Client: My target is a reverse transcriptase zinc-binding domain-containing protein from Mucor, possibly just one domain of it: MVVQRNVVYRFINNCIPHKARLHRIFPDLHPSNLCMICSSSVDSSEHFLFDCPTKASVWRAVIFEFLWPTVTIPDIILAIRSFDFYNIWYSQRNGVPASVILFITLANIWRSHFRTVFDRTPFTTAAVLASIRLDISKRIDGDHVHTLL

My starting design is a 70-residue minibinder: SREVPEEFFEEMIDLLVELQKAGLKREAAMFVHLGVEIMSIESEEERLRKMREALKLMEEVKEEIKKMQQ

In silico complex, binder last:
């Protein structure tokens, strides 16, 4: 039944009810704004999440600590765009799947951008990683991880 | 003030998990873009208003997903 999907689509359309507004959001998200962190001339969703040097540093650290050494940032970009995480290898000792690690990282990228731009908190990869570890630990108790011994 | 931003990030993680479980990939991708859009708003007042609107939307979507899976 498509009724359930209509609820989600109808609400999003009510918040952005006009196709011209959708074009402003996607193609015009950052048409006149430089990246507030790196001052790059390009401030797209892709730059915001991945290409900005501060964000790229976070992703490389996440790959190193939580995923698998052969995973690349382009692999992560593709996985998030398609919402298909089959090819994102990760350490099962984390207690959460790769998709959850990536969602937590996305949220921490949003949080860190907010704190740097609006609260003027220095952006450091170490601080962001500490926050990611905390968010992961909060979710371990909700999963079926009982192979501790 | 910081309470609203923290709730927004936590609820977004929860929602993306639920959307993935439900196979609602397009909806999940739209919420990722919504997060970028909201964090890019320069006006603090407008950004907080959009965060509150998004929180209400996320709660409603999560409830609809649960109904679909029962």
């Amino acid at each position: 039944m498509v009724v359930q999907r209509n609820v989600v689509y109808r609400f999003i359309n009510n918040c952005i009810p006009h196709k011209a507004r959708l074009h402003r959001i996607f193609p015009d998200l950052h048409p006149s704004n430089l990246c507030m962190i790196c001052s790059s001339s390009v401030d797209s969703s892709e730059h915001f999440l991945f290409d900005c040097p501060t964000k790229a540093s976070v992703w490389r650290a996440v790959i190193f600590e939580f995923l698998w050494p052969t995973v690349t940032i382009p692999d992560i970009i593709l996985a998030i765009r398609s919402f298909d995480f089959y090819n994102i290898w990760y350490s099962q000792r984390n207690g959460v799947p790769a998709s959850v690690i990536l969602f937590i990282t996305l949220a921490n990228i949003w949080r860190s951008h907010f704190r740097t731009v609006f609260d003027r908190t220095p952006f450091t990869t170490a601080a962001v990683l500490a926050s990611i570890r905390l968010d992961i630990s909060k979710r371990i108790d909700g999963d079926h991880v009982h192979t501790l011994l | 003030s910081r309470e609203v931003p923290e709730e927004f990030f936590e609820e977004m993680i929860d929602l993306l998990v639920e959307l993935q479980k439900a196979g609602l990939k397009r909806e999940a991708a739209m919420f990722v873009h919504l997060g970028v859009e909201i964090m890019s708003i320069e006006s603090e007042e407008e950004r907080l208003r959009k965060m509150r609107e998004a929180l209400k939307l996320m709660e409603e979507v999560k409830e609809e997903i649960k109904k679909m899976q029962q």

What is the site like?

Consultant: It is largely helical, with aromatic residues such as the target's Phe83, Phe103, Trp110 and Phe114 near its Arg111 and Arg139. All structures and binding effects here are computed, not measured. Swaps are always in the binder, and the partners they touch belong to the target.

Client: Take Gln20His, Val36Asn and Glu42Gly. Gln20 touches Phe85 and Phe103 and hydrogen-bonds to Ser99, Val36 meets Ser45, Phe48 and Leu49, and Glu42 rests on Met36.

Consultant: Predicted binding is much weaker. No reliable complex emerges, so contacts cannot show which swap is responsible.

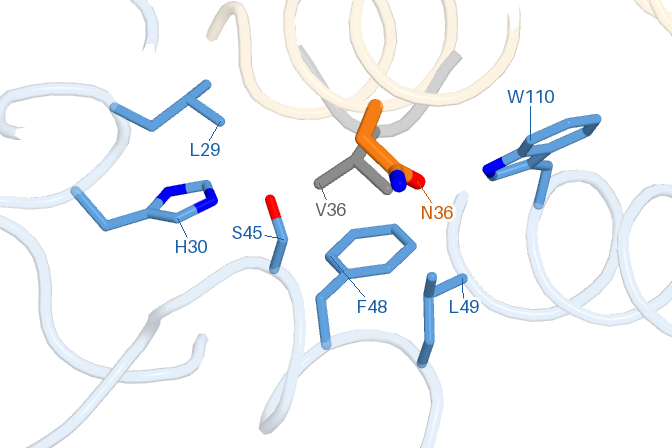
Val36Asn overlaid on the parent pose near Ser45, Phe48 and Leu49, with the old side chain gray, the new one orange and target residues blue. These views use one predicted model apiece and draw its polar contacts as dashes; only those that persist from model to model count as bonds in the text.

Client: What about Glu6Tyr with Phe9Met? In helix 1, Glu6 forms a salt bridge with Arg111, and Phe9 lies against Trp110 and Arg111.

Consultant: Predicted binding is sharply reduced, and the binder's placement is uncertain. Losing a charge pair and a ring beside Trp110 could each contribute.

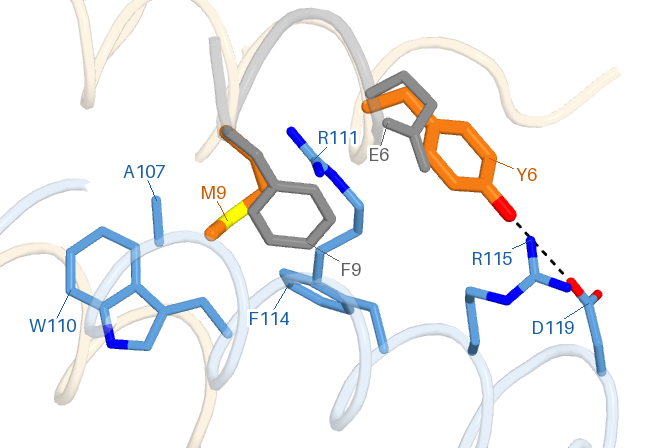
Phe9Met and Glu6Tyr with the target's Trp110, Arg111 and Phe114.

Client: And Glu6Gln, Asp14Glu and Met68Arg? Glu6 pairs with Arg111 and Asp14 with Arg139, while Met68 has no consistent partner.

Consultant: This mutant has far weaker predicted binding and no dependable pose. Glutamine lacks the charge that suits arginine, and a longer acid at 14 might misalign its salt bridge.

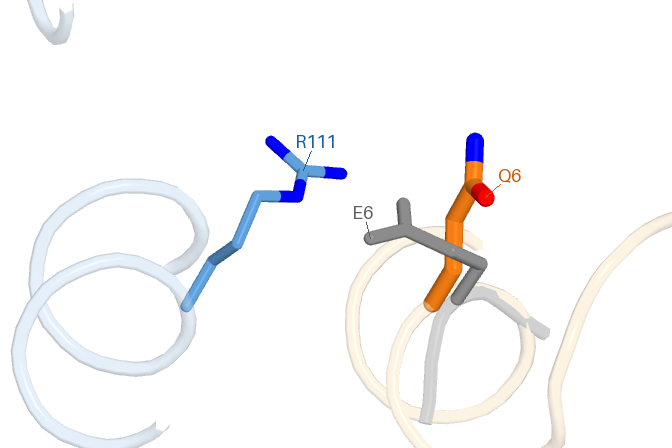
Glu6Gln overlaid on the parent pose beside the target's Arg111.

Client: How do Pro5Tyr, Glu42Phe and Leu57Ile fare? Pro5 touches Phe114, Glu42 in a loop touches Met36, and Leu57 in helix 3 touches Phe11.

Consultant: Predicted binding falls steeply, with no trustworthy arrangement to inspect. The added rings might crowd the interface, but that is conjecture.

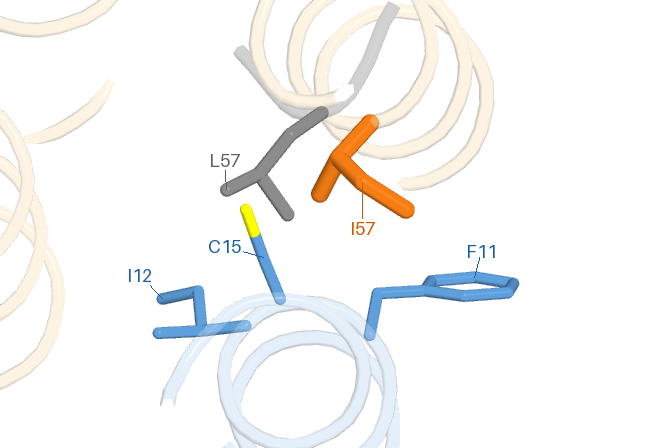
Leu57Ile with the target's Phe11, Ile12 and Cys15.

Client: Consider Phe9Leu, Ala28Val and Ser40Ala. Phe9 meets Trp110 and Arg111, Ala28 in helix 2 meets Phe83, and Ser40 grazes Met36 and Phe48.

Consultant: Predicted binding is greatly reduced, and the complex is poorly defined. Leucine may not replace a flat ring, and branched valine may fit badly against Phe83.

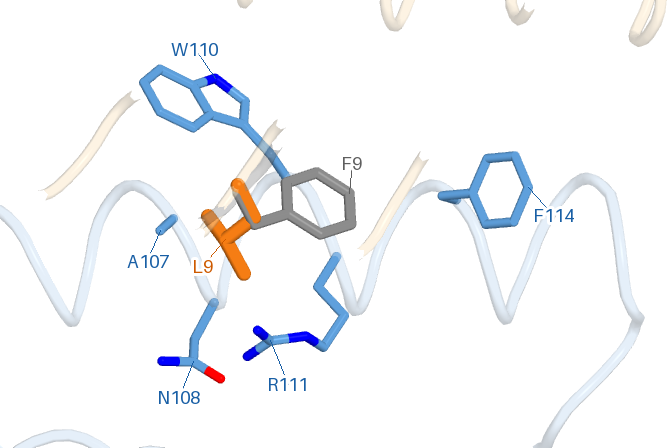
Phe9Leu overlaid on the parent pose near the target's Trp110, Arg111 and Phe114.

Client: What of Glu6Asp, Gln20His and Ala28Gly? Glu6 pairs with Arg111, Gln20 meets Phe85, Ser99 and Phe103, and Ala28 leans on Phe83.

Consultant: Predicted binding is improved, and this becomes the parent sequence. Asp6 pairs with Arg115 instead, His20 nestles among Phe83, Phe85, Ser99 and Phe103, and Gly28 only brushes Phe83. The binder's Leu16 also gains Phe83, its Val32 gains Ile80, and its Lys25 forms a salt bridge with Asp84. Removing the methyl at 28 may let the aromatic patch settle closer. Gln20His also appeared in a much weaker mutant, so the credit stays with the combination.

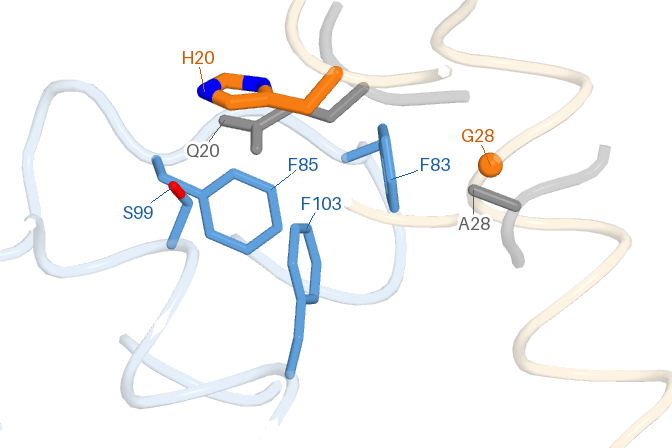
Gln20His and Ala28Gly with the target's Phe83, Phe85, Ser99 and Phe103.

Client: From there, what about His20Thr and Lys50Leu? His20 occupies that aromatic patch, and Lys50 skims Cys15.

Consultant: Predicted binding is weaker. The binder moves, Thr20 keeps only Phe85, and Leu50 meets Leu22. Threonine is probably too short to span the patch, though the other swap may matter.

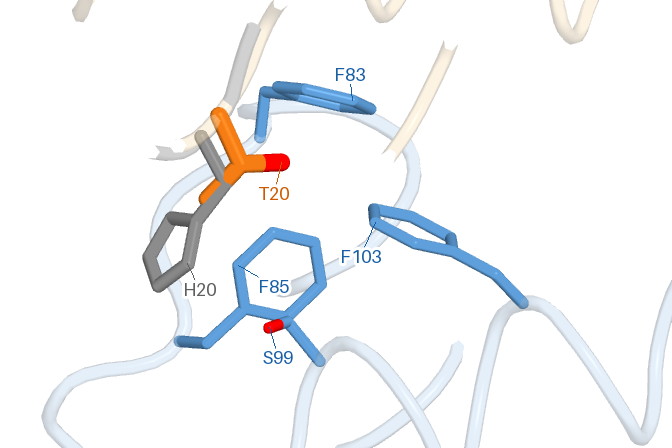
His20Thr with the target's Phe83, Phe85, Ser99 and Phe103.

Client: And His20Lys, Phe31Lys and Val61Ile? His20 sits among the same phenylalanines, while Phe31 and Val61 lightly contact Val8.

Consultant: There is a large drop in predicted binding, and no credible pose. Both lysines bring charge to hydrophobic surroundings, a plausible cost.

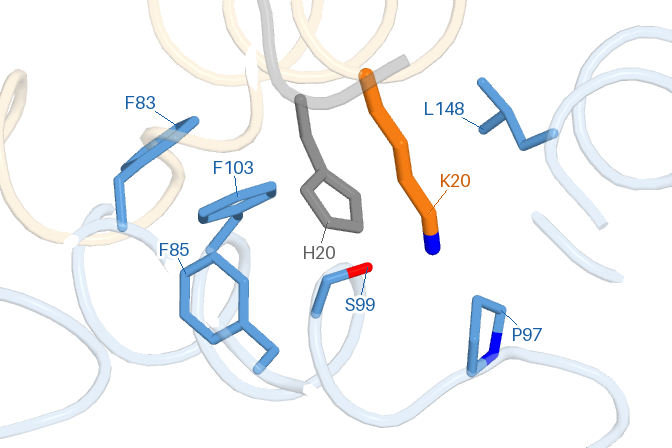
His20Lys overlaid on the parent pose near the target's Phe83, Phe85 and Phe103.

Client: Suppose we pair Phe9Met with Gly35Thr. Phe9 rests on Trp110 and Arg111, and Gly35 just reaches Trp110.

Consultant: Predicted binding is much reduced. In an altered pose, Met9 meets Ala107 and Trp110, and Thr35 has no stable partner. The binder's His20 gains a hydrogen bond to Ser99, but its Val17 loses Phe103 and its Val32 loses Ile80 and Leu106. Losing the ring or adding bulk at 35 may disturb the fit around Trp110.

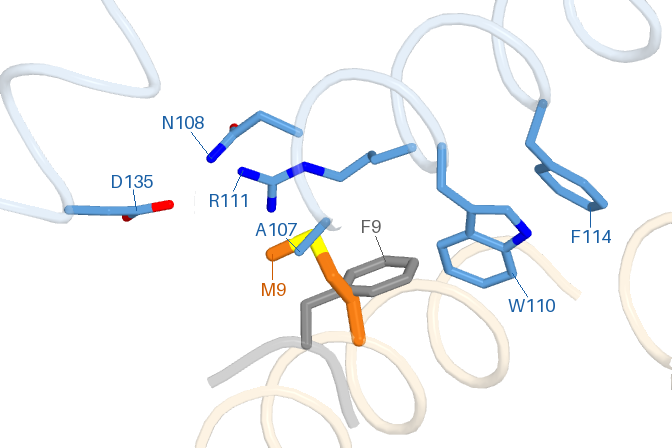
Phe9Met with the target's Ala107, Trp110 and Arg111.

Client: What happens with Glu10Leu, Leu16Tyr and Glu44Ser? Glu10 grazes Arg111 and Arg139, Leu16 contacts Phe83 and Phe103, and Glu44 contacts Phe118.

Consultant: Far weaker binding is predicted, without a settled complex. Tyrosine may be too large or polar for the space at 16, but it is not tested alone.

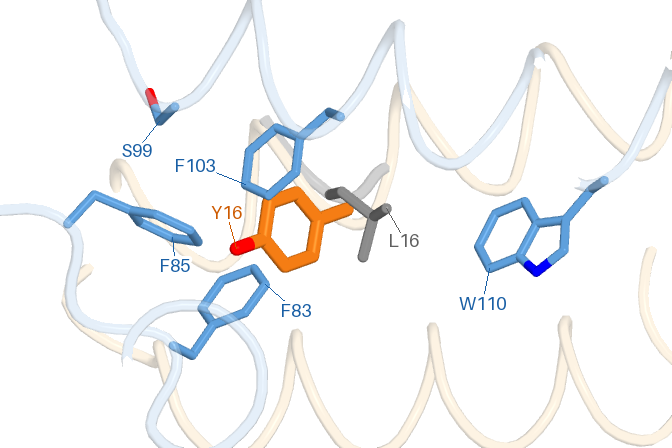
Leu16Tyr overlaid on the parent pose near the target's Phe83, Phe103 and Trp110.

Client: How about Leu34Tyr and Leu48Val? Leu34 lies against Ile16, and Leu48 brushes Phe114.

Consultant: Predicted binding is essentially unchanged, so the parent sequence stays. The binder repositions, with Tyr34 on Cys15 and Val48 lacking a regular partner. Neither leucine seems essential.

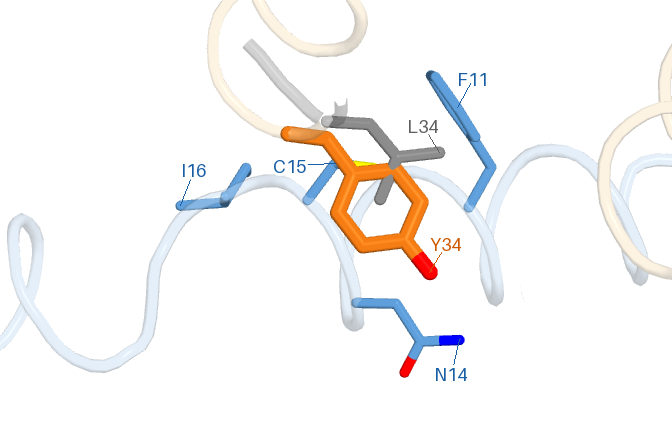
Leu34Tyr with the target's Phe11, Cys15 and Ile16.

Client: And Ile13Gln, Phe31Gly and Ser40Lys? Ile13 contacts Phe103, Ile104, Ala107 and Arg139, while Phe31 skims Val8 and Ser40 skims Phe48.

Consultant: Predicted binding weakens severely, and the docking is unresolved. Glutamine puts a polar group on a mostly hydrophobic surface, and glycine may loosen helix 2.

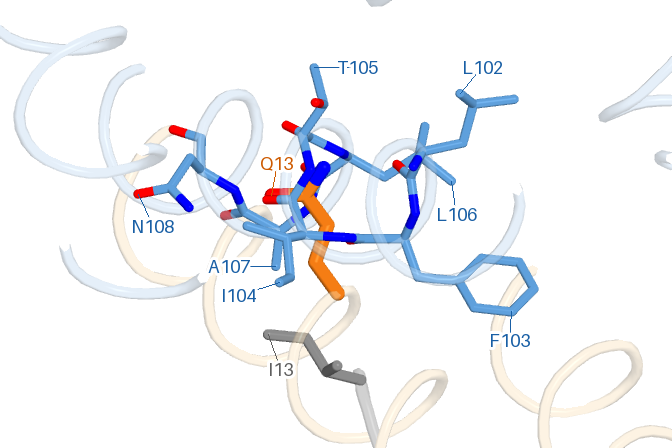
Ile13Gln overlaid on the parent pose near the target's Phe103, Ile104 and Ala107.

Client: What about Glu10Asp with Val36Asn? Glu10 only grazes Arg111 and Arg139, and Val36 sits against Ser45, Phe48 and Leu49.

Consultant: Predicted binding is stronger, making this the parent sequence. Asp10 forms a salt bridge with Arg111, despite the like charge of nearby Asp135. Asn36 keeps Phe48 and hydrogen-bonds to Trp110 and the backbone of Ser45. The binder's Met39 adds a backbone hydrogen bond to His113, and its Met51 reaches Phe114. Short polar side chains seem well placed here, although neither swap is isolated and Val36Asn was in a much weaker mutant with different companions.

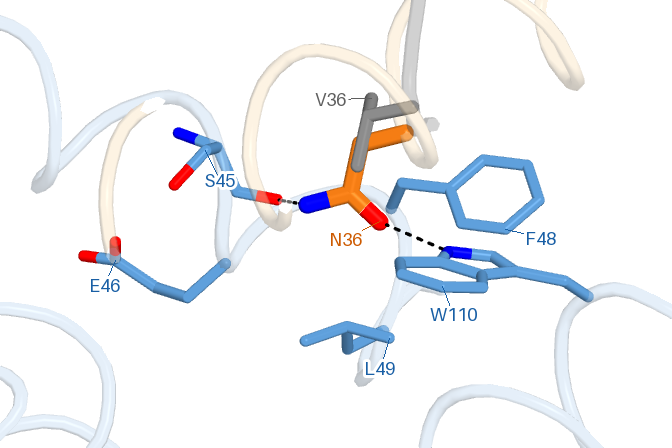
Val36Asn with the target's Ser45, Phe48, Leu49 and Trp110.

Client: Take Val17Phe, His33Phe and Lys50Tyr. Val17 touches Phe103, His33 touches Met36 and Ser45, and Lys50 touches Cys15 and hydrogen-bonds to the backbone of Asn14.

Consultant: Predicted binding is heavily reduced. The binder is displaced: Phe17 meets Val100, Phe103 and Arg139, Tyr50 meets Cys15 and Pro17, and Phe33 has no lasting partner. The added packing apparently cannot offset the displacement and the lost contacts, including that hydrogen bond.

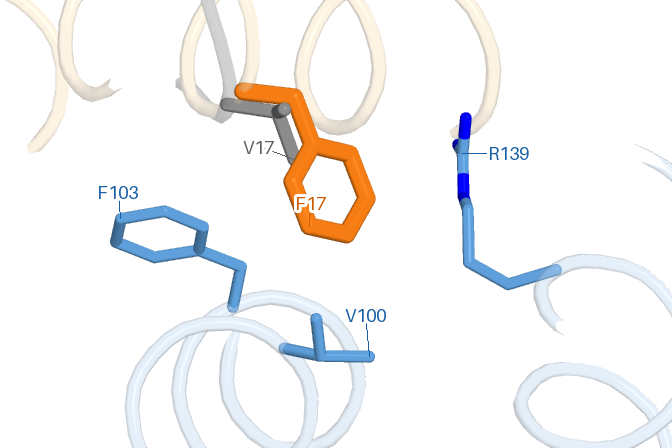
Val17Phe with the target's Val100, Phe103 and Arg139.

Client: And Gly35Asp with Ala54Leu? Gly35 lies at the edge of Trp110, and Ala54 rests on Phe11.

Consultant: Predicted binding is far weaker, with no convincing pose. Both swaps enlarge small residues. As with threonine, position 35 may lack room, though each mutant carries another change.

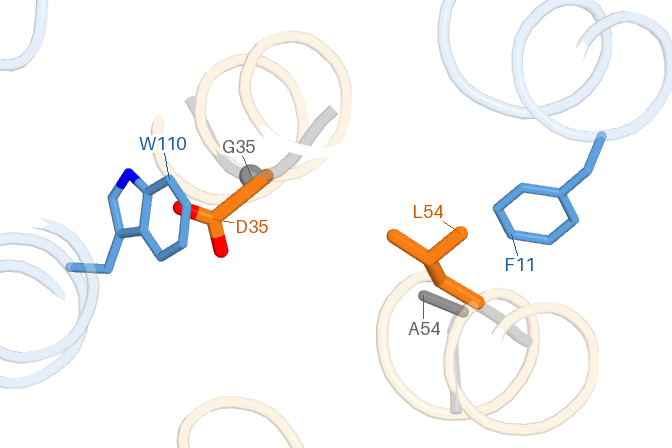
Gly35Asp and Ala54Leu overlaid on the parent pose near the target's Trp110 and Phe11.

Client: What of Asp10Tyr and Leu34Val? Asp10 pairs with Arg111 near Asp135, and Leu34 now contacts Phe11 and Cys15.

Consultant: Predicted binding stays about level, and the parent sequence is kept. The pose changes, Tyr10 hydrogen-bonds to Arg111 and Asp135, and Val34 finds Phe26. Those bonds, and relief of the repulsion, may compensate for the lost salt bridge.

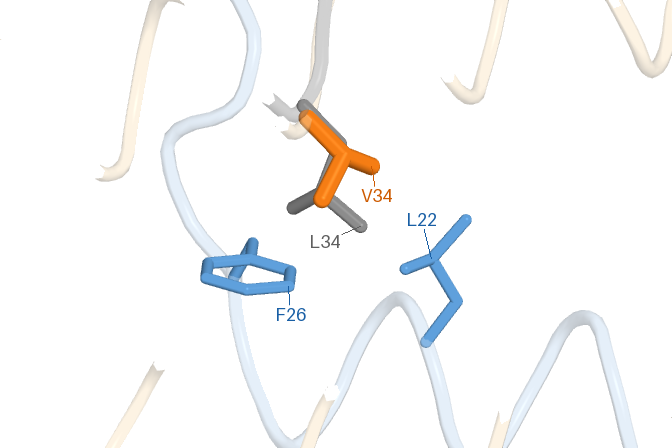
Leu34Val near the target's Leu22 and Phe26, with the old binder overlaid on the new pose.

Client: How do Leu19Phe, Ser40Leu and Glu44Asn fare? Leu19 brushes Phe83, Ser40 brushes Phe48, and Glu44 rests on Phe118.

Consultant: Predicted binding is effectively unchanged, so these swaps are not kept. Phe19 and Leu40 sit more fully against those partners, and Asn44 retains Phe118. As the binder moves, its Leu16 gains Trp110 while its Leu48 loses Phe114. Gains and losses may simply cancel.

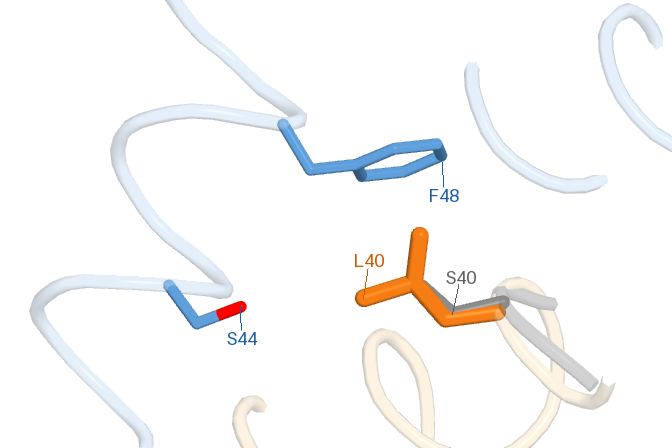
Ser40Leu near the target's Ser44 and Phe48, with the old binder overlaid on the new pose.

Client: Which design is best overall?

Consultant: The one carrying Glu6Asp, Glu10Asp, Gln20His, Ala28Gly and Val36Asn. Its modelled interface is confident, and its predicted binding is far stronger than the starting design's: SREVPDEFFDEMIDLLVELHKAGLKREGAMFVHLGNEIMSIESEEERLRKMREALKLMEEVKEEIKKMQQ

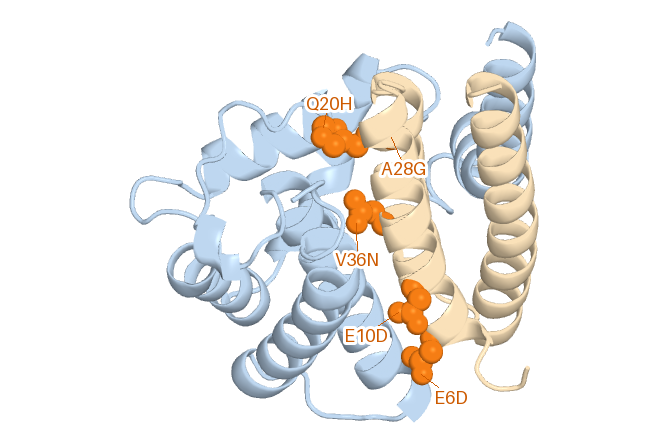
The final complex, with the target pale blue, the binder pale orange and side chains that differ from the start as orange spheres.

Client: So what does this target want from a binder?

Consultant: The predictions favor a hydrophobic face on helix 1: the binder's Phe9 against Trp110 and Phe114, and its Ile13, Leu16 and Val17 along the surface from Ala107 to Phe103 and Phe83. They favor acids at binder positions 6, 10 and 14, facing Arg115, Arg111 and Arg139, although tyrosine appears tolerated at 10. The binder's His20 suits the phenylalanine patch, with little or no side chain at 28, and its Asn36 supplies hydrogen bonds to Ser45 and Trp110. Binder positions 19, 34, 40, 44 and 48 accept some substitutions without predicted gain.

They disfavor losing the ring at 9 or 31, neutralizing 6, putting a polar group at 13, threonine or lysine at 20, enlarging Gly35, and adding aromatic bulk at 16 or 17. Every mutant combines swaps, so these preferences are inferences from the pattern as a whole.